Substitutions in a minibinder against a pyridoxamine 5'-phosphate oxidase family protein

The target was a protein of the pyridoxamine 5'-phosphate oxidase family, or possibly a single domain of one.

Target sequence: MCQRAWSKRDIRPCSTGRTAASVKAMETLTHDECVQLLQYQSFVGRVGFIVDGRPLVLPVNYLAEDDGIVFCTESGTKLSALSAGAPVAFEVDASRPLYHSGWSVVVQGTAREIVDPVQLDRLRRGPLKSWAVHPSEHWVRISIDEISGRKLPES

The starting design was a 90-residue minibinder: SRRERSREFKERYERYLREDRDELYDRMMRYGEDRFRLELVEEDGEAFLLARFKRPVSSGERAIVRQFVKMLLNKLGFDPMEFQRRRRAR

Here is the predicted structure of the unmutated complex.
């Protein structure tokens, strides 16, 4: 529903379908394209999961492995839901509004806490850090069980 | 143009190494002390960073190095949507 209380110059009936205008089509990404986008073209994704029957979304800074997604989070109810093999979705996207282009990738996966001390030592030395306000950092890996994506190419 | 962006990248990276190293760089180099070094490489008129591993590394270790490099490029002002995997001649 249009905001009719805006400027009168800004509110007009749509009288044309812009029949001469180009329409860009979304393209389906291959598996390898999706993995490359995760690995190279973003830093932040969103984990979707269920807590007490309710859907939640958790934004995370993530590390893209060849076959998984890793992030660090704090202890609490959300971590409990993510640590025991829960089904999750992970989504990442980026856009350039000026170029009318962008992409999105969705992973269906399984979240498990990383408890192996060798893996934890490696991850703690890397670029992702828990904020150091309290000592309870936890690391979660999401397996890539299914992956799909779409893009709108640059004009 | 690609060549202009490549020259800009090279200039920003070289200045960063000379004058503007920070905690991200220091952590990356400490992590890579026995694992990898970064080279600035020019090929076909384009500049890019190559990570040369000093020993065989796992896919998880490669992912960590990739993430460090991504964060560095972003700190130098490059849009992540411009990042691409580059293949080198074997």
């Amino acid at each position: 529903m249009c905001q009719r209380a805006w400027s009168k110059r800004d509110i007009r009936p749509c009288s044309t379908g812009r029949t001469a205008a180009s329409v860009k089509a979304m393209e389906t990404l291959t598996h390898d394209e999706c993995v490359q986008l995760l690995q190279y073209q973003s830093f932040v994704g969103r984990v979707g999961f269920i807590v007490d029957g309710r859907p939640l979304v958790l934004p995370v800074n993530y590390l893209a492995e060849d076959d998984g997604i890793v992030f660090c989070t704090e202890s609490g109810t959300k971590l409990s839901a993510l640590s025991a093999g829960a089904p999750v979705a992970f989504e990442v996207d980026a856009s350039r509004p000026l170029y009318h282009s962008g992409w999105s990738v969705v992973v269906q996966g399984t979240a498990r806490e990383i408890v192996d001390p060798v893996q934890l030592d490696r991850l703690r030395r890397g670029p992702l850090k828990s904020w150091a306000v309290h000592p309870s950092e936890h690391w979660v890996r999401i397996s890539i069980d299914e992956i799909s994506g779409r893009k709108l190419p640059e004009s | 143009s690609r060549r202009e962006r490549s020259r800009e990248f090279k200039e920003r990276y070289e200045r960063y190494l000379r004058e503007d190293r920070d905690e991200l760089y220091d952590r990356m180099m400490r992590y890579g002390e026995d694992r990898f070094r970064l080279e600035l490489v020019e090929e076909d008129g384009e500049a890019f960073l190559l990570a040369r591993f000093k020993r065989p590394v796992s896919s998880g270790e490669r992912a960590i190095v990739r993430q460090f490099v991504k964060m560095l490029l972003n700190k130098l002002g490059f849009d992540p949507m411009e990042f691409q995997r580059r293949r080198r001649a074997r």

The site on the target took in a helix and loop spanning Q36 to F43, a strand and its flanking loops from Y62 to D66, and another helix and loop from R122 to K129. The binder laid its third helix across this surface, with its second helix near target R125 to K129 and a late loop and strand near target Y40 and Q41. All structures and binding changes described here are a computational model's predictions, not observations.

1. Binder K70→S underperformed the starting design in silico by a wide margin. The lysine in helix 3 had hydrogen-bonded to the backbone of target Q39 and S42 while lying against Q39, Y40 and F43. With serine, the model could not place the binder reliably. Serine was probably too short to reach those backbone groups or cover the aromatic rings.

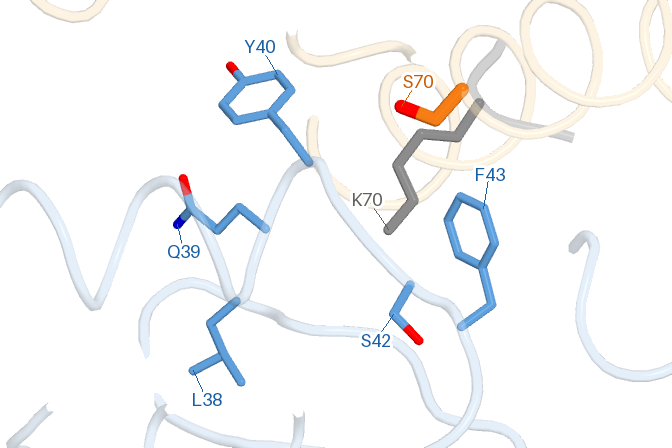
Binder K70→S beside target Q39, Y40, S42 and F43, with the old side chain in gray, the new one in orange and target residues in blue. Here and below, any dashes link polar atoms that lie close in one sampled model; a bond that most other predictions lack is treated as absent in the text.

2. With binder E8→R, predicted binding was sharply reduced. The glutamate, in helix 1, had no consistent contact with the target, yet the variant had no dependable pose. The contacts did not explain this, though reversing a charge might have disturbed the binder's own fold.

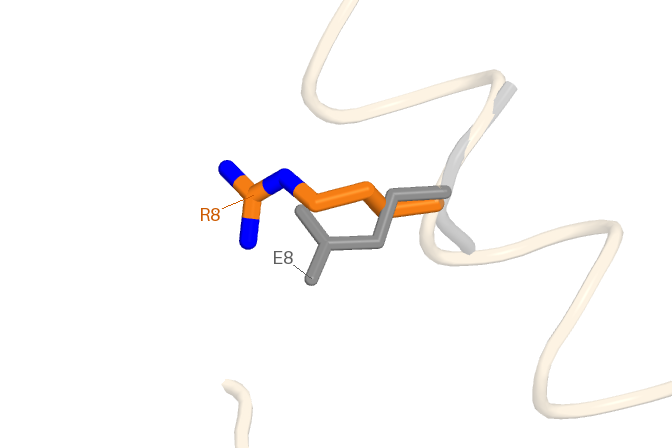
Binder E8→R laid onto the earlier pose, with no target residue near enough to draw.

3. Binder R66→Q and R85→K together were strongly disfavored by the calculation. R66, in helix 3, had formed a salt bridge with target D66, hydrogen-bonded to the backbone of target A64, and rested on Q39 and Y40. R85, in strand 3, had lain against target Q36 and Y40. No trustworthy pose emerged. Glutamine's lack of charge was a plausible cause, but the substitutions could not be judged separately.

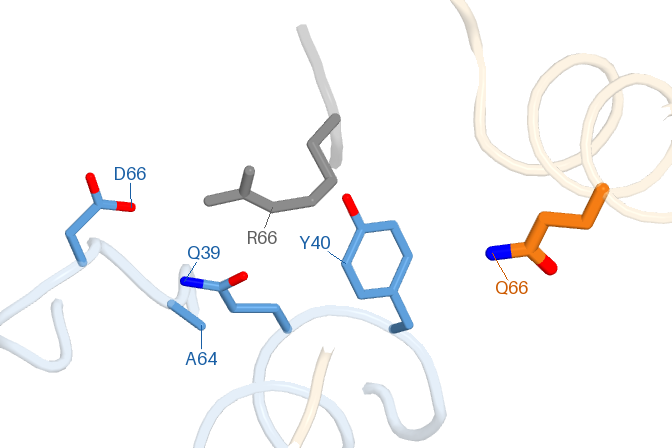
Binder R66→Q laid onto the earlier pose, near target Q39, Y40, A64 and D66.

4. Binder R85→Y made the modelled interaction much weaker. Tyrosine kept the arginine's contact with target Y40 but not with Q36. The pose shifted, breaking the salt bridge from binder R62 to target D66 and pulling binder K70 off target Q39 and binder P80 off target Q41. A rigid ring may have fitted this edge less easily than a flexible chain.

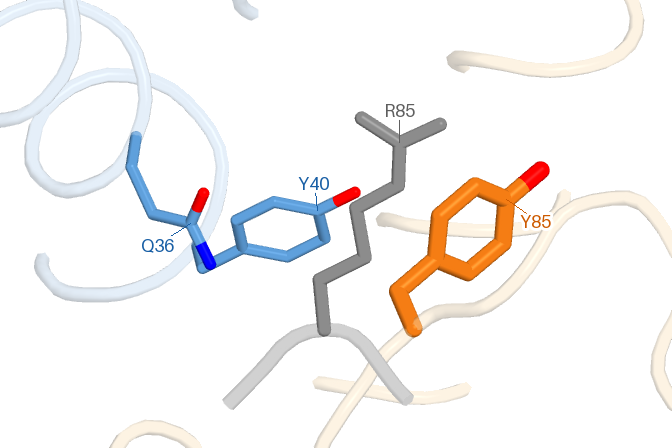
Binder R85→Y beside target Q36 and Y40.

5. Binder A63→V left the design far less likely to bind, by the model. The alanine in helix 3 had sat against target L63 and E65, and the valine variant could not be positioned with confidence. Valine is bulkier and less suited to helices, so it may have crowded the target strand or strained the binder.

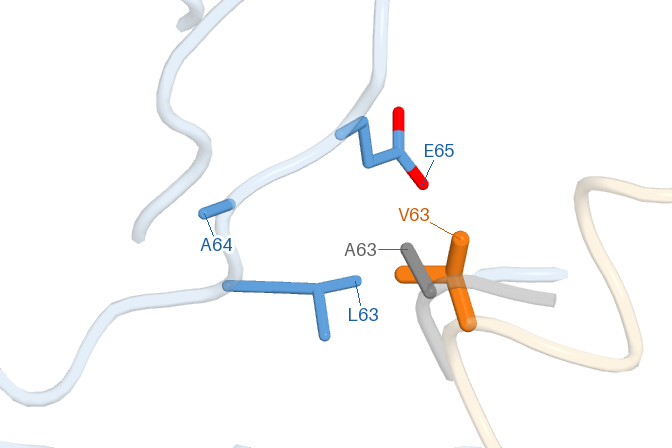
Binder A63→V beside target L63, A64 and E65.

6. For binder M81→P, predicted binding fell steeply. This loop methionine had made a backbone hydrogen bond to target Q41 and reached A94, S95 and R96. Proline merely rested on Q41. Binder F83 also lost its backbone hydrogen bond to that residue, and binder E61 left target R122. Proline's shorter reach and constrained backbone probably reshaped the loop.

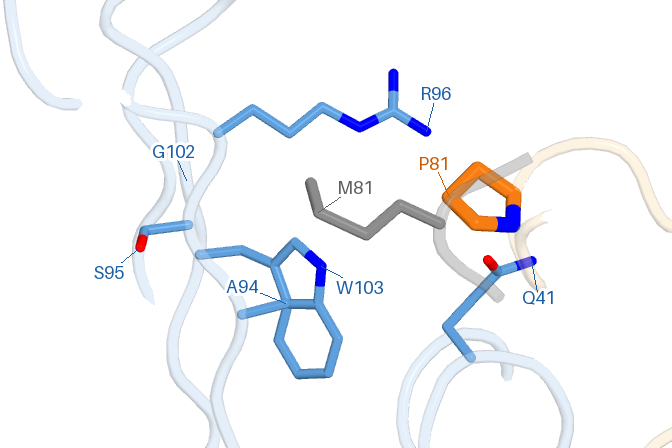
Binder M81→P with target Q41, A94, S95 and R96 among the surrounding residues.

7. The pairing of binder R66→Y and Q67→R underperformed badly in silico, and no reliable pose was found. It gave up the arginine's salt bridge to target D66 and hydrogen bond to target A64. It also put a long, charged chain where binder Q67 had met the nonpolar target L63 and P127. Either change could have been responsible.

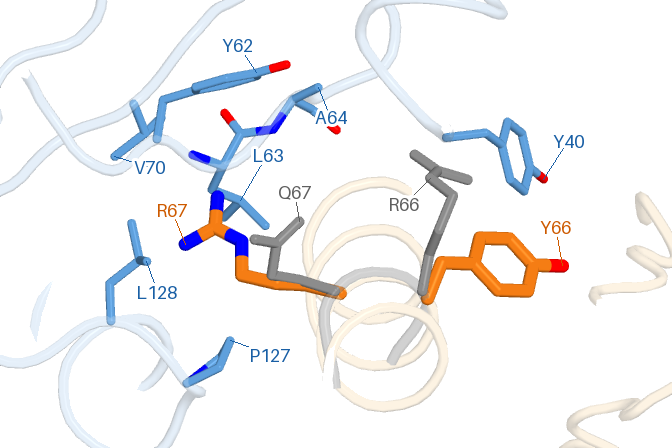
Binder R66→Y and Q67→R laid onto the earlier pose, near target Y40, L63, A64 and P127.

8. Binder P80→E was heavily disfavored by the calculation. The loop proline had nestled against target Q41 and F43, whereas glutamate only grazed Q41. The binder moved, its M81 losing target A94 and S95 and its E61 losing target R122. Proline may have been holding the loop in a useful shape.

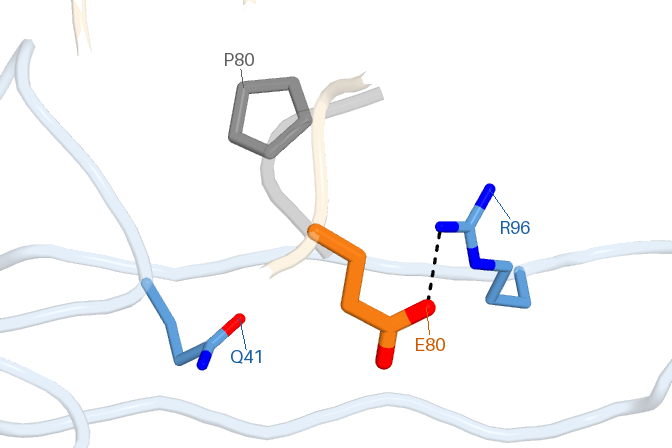
Binder P80→E near target Q41 and R96, with the old binder laid onto the new pose.

9. After binder R27→M, predicted binding was greatly reduced and the placement became uncertain. The arginine in helix 2 had hydrogen-bonded to the backbone of target G126 and lain along K129, despite their like charges. Methionine's side chain cannot donate that bond, which seemingly mattered more than relief from repulsion.

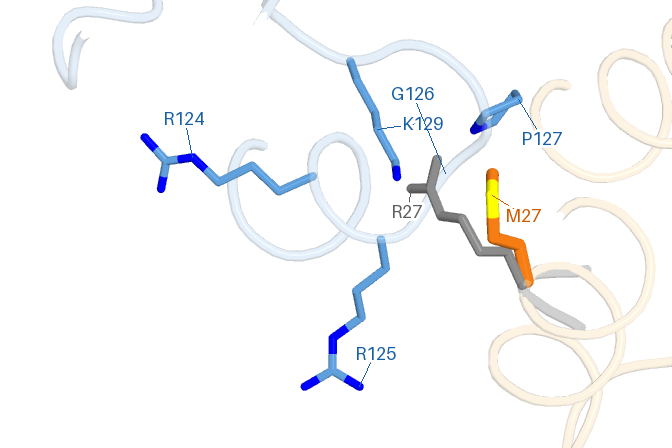
Binder R27→M laid onto the earlier pose, near target G126, P127 and K129.

10. Binder F68→W outperformed the starting design in silico and became the running best. Like phenylalanine, the tryptophan in helix 3 lay on target G126 and P127, and its broader ring plausibly covered this exposed stretch more fully. Elsewhere, binder R86 gained contact with target Y40, and binder M81 traded its backbone hydrogen bond to target Q41 for packing against it. Binder K70 stopped leaning on target Q39, and binder P80 left target Q41.

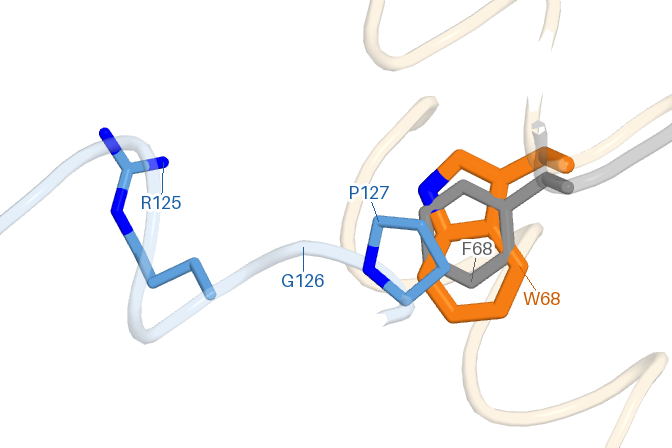
Binder F68→W beside target R125, G126 and P127.

11. Binder R62→W, added to that design, made the modelled interaction far weaker. The arginine in helix 3 had paired with target D66, while tryptophan met target R9 in a shifted pose. Binder R66 lost its own salt bridge to target D66, and binder Q84 and R86 came away from target Y40. New contacts from binder P80 to target Q41 and binder M81 to target R96 did not compensate, suggesting that the charge pairing helped locate the helix.

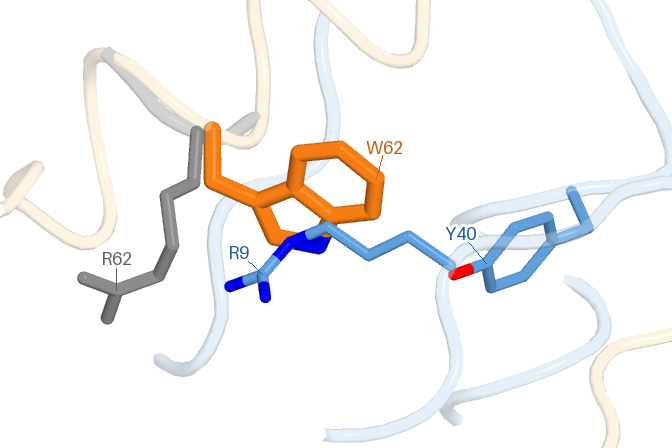
Binder R62→W near target R9 and Y40, with the old binder laid onto the new pose.

12. With binder P80→Y, the design was much less likely to bind than the running best, by the model. Proline had by then only brushed target Y40, and tyrosine made fuller contact with it. However, the pose moved, and binder R66 lost its salt bridge to target D66 while binder R86 lost target Y40. As with glutamate, the cost may have come from giving up proline's backbone constraint.

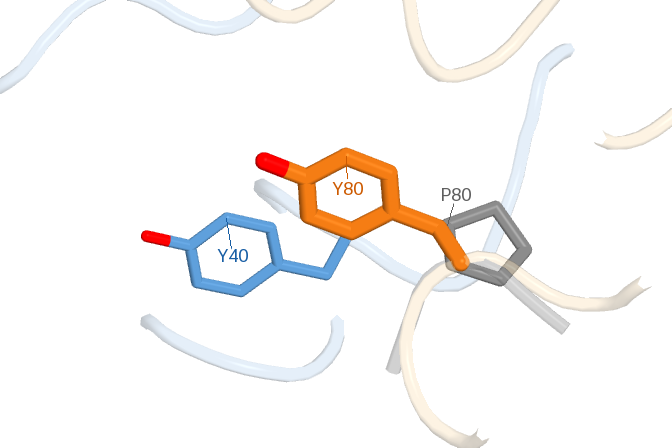
Binder P80→Y beside target Y40.

13. Binder Q67→H improved predicted binding and was carried forward alongside W68. The old and new side chains in helix 3 both lay against target L63 and P127, so the contacts offered no clear explanation. A compact, flat ring may simply have fitted those nonpolar neighbours better.

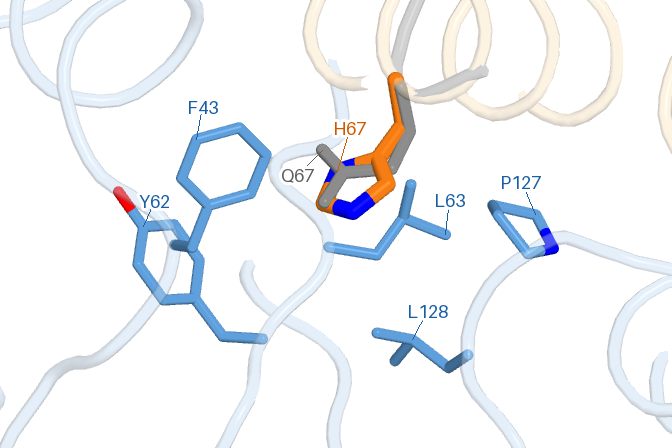
Binder Q67→H among target F43, Y62, L63, P127 and L128.

14. Binder K70→R underperformed the running best in silico, though not drastically. Arginine kept the hydrogen bonds to the backbone of target Q39 and S42 and the contacts with Y40 and F43, and it also leaned on Q39. Nothing there accounted for the decline. Its wider tip may have suited the loop less well than lysine's small amino group.

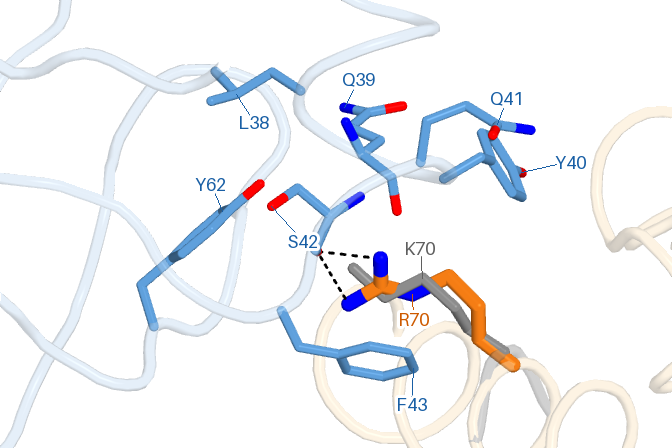
Binder K70→R beside target Q39, Y40, S42 and F43.

15. Combining binder I64→L with R66→E reduced predicted binding severely and left no credible pose. The isoleucine in helix 3 had rested on target R122 and L123. Glutamate replaced a salt-bridge partner of target D66 with a like charge, making it the likelier culprit, although leucine was never tested alone.

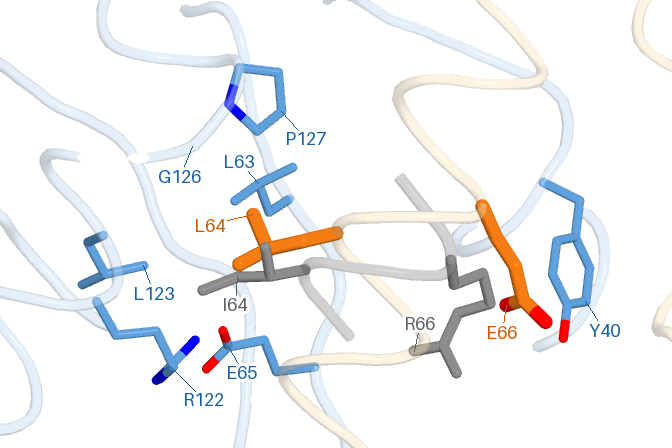
Binder I64→L and R66→E with target Y40, L63, E65, R122 and L123 among their neighbours.

16. Binder I64→D with R86→M was favored by the calculation, and both joined the running best. Where isoleucine had lain against target R122 and L123, aspartate formed a salt bridge with R122 and touched P127. The methionine in strand 3 barely reached target Y40, on which arginine had rested. Binder G60 gained a backbone hydrogen bond to target R122 and binder A63 met target L63, while binder E61 left target R122 and binder M81 left target Q36. The new charge pair was an appealing explanation, but neither substitution was isolated.

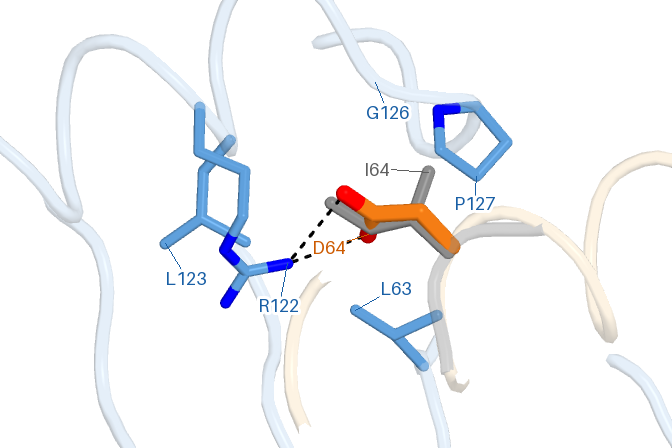
Binder I64→D beside target L63, R122, L123, G126 and P127.

17. Binder R66→Y on its own made the modelled interaction much weaker than in the running best. Tyrosine lay on target Y40 and hydrogen-bonded to its backbone, but the arginine's links to target D66, A64 and Q39 were gone. Binder K70 also lost target Y40 and its hydrogen bond to Q39. Fresh contacts from binder S59 to target D66 and binder H67 to target L128 fell short. Arginine's combination of charge and reach appeared hard to replace.

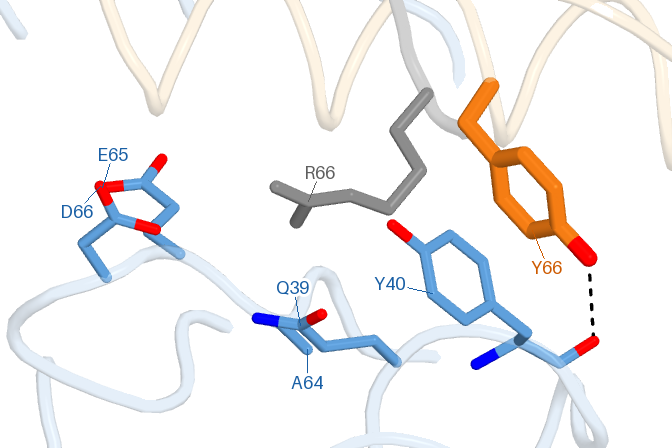
Binder R66→Y beside target Q39, Y40, A64, E65 and D66.

The best design overall was variant 16, carrying I64→D, Q67→H, F68→W and R86→M. It far outperformed the start in silico, and its interface was predicted with confidence.

Final sequence: SRRERSREFKERYERYLREDRDELYDRMMRYGEDRFRLELVEEDGEAFLLARFKRPVSSGERADVRHWVKMLLNKLGFDPMEFQRMRRAR

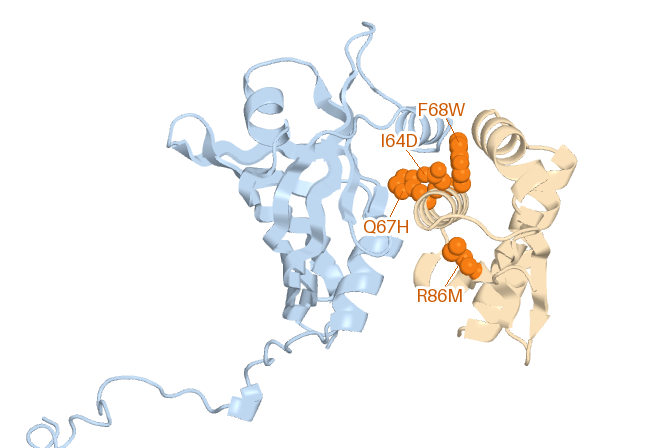
The final complex, with the target in pale blue, the binder in pale orange and side chains that differ from the start as orange spheres.

For this target, the predictions favored an interface carried mainly by binder helix 3. They favored arginines at binder positions 62 and 66 facing target D66, lysine at 70 reaching the backbone of target Q39 and S42, and a small alanine at 63 against the target strand. Rings were preferred around target P127, with histidine at binder 67 and tryptophan at 68, while binder R27 supplied a hydrogen bond to target G126. Aspartate at binder 64, opposite target R122, was favored in company with M86.

The calculations argued against removing the positive charges facing target D66, shortening or enlarging binder K70, and adding bulk at binder 63. They also disfavored replacing binder P80, introducing proline at 81 or tyrosine at 85, and reversing the charge of binder E8, even though it lay outside the interface.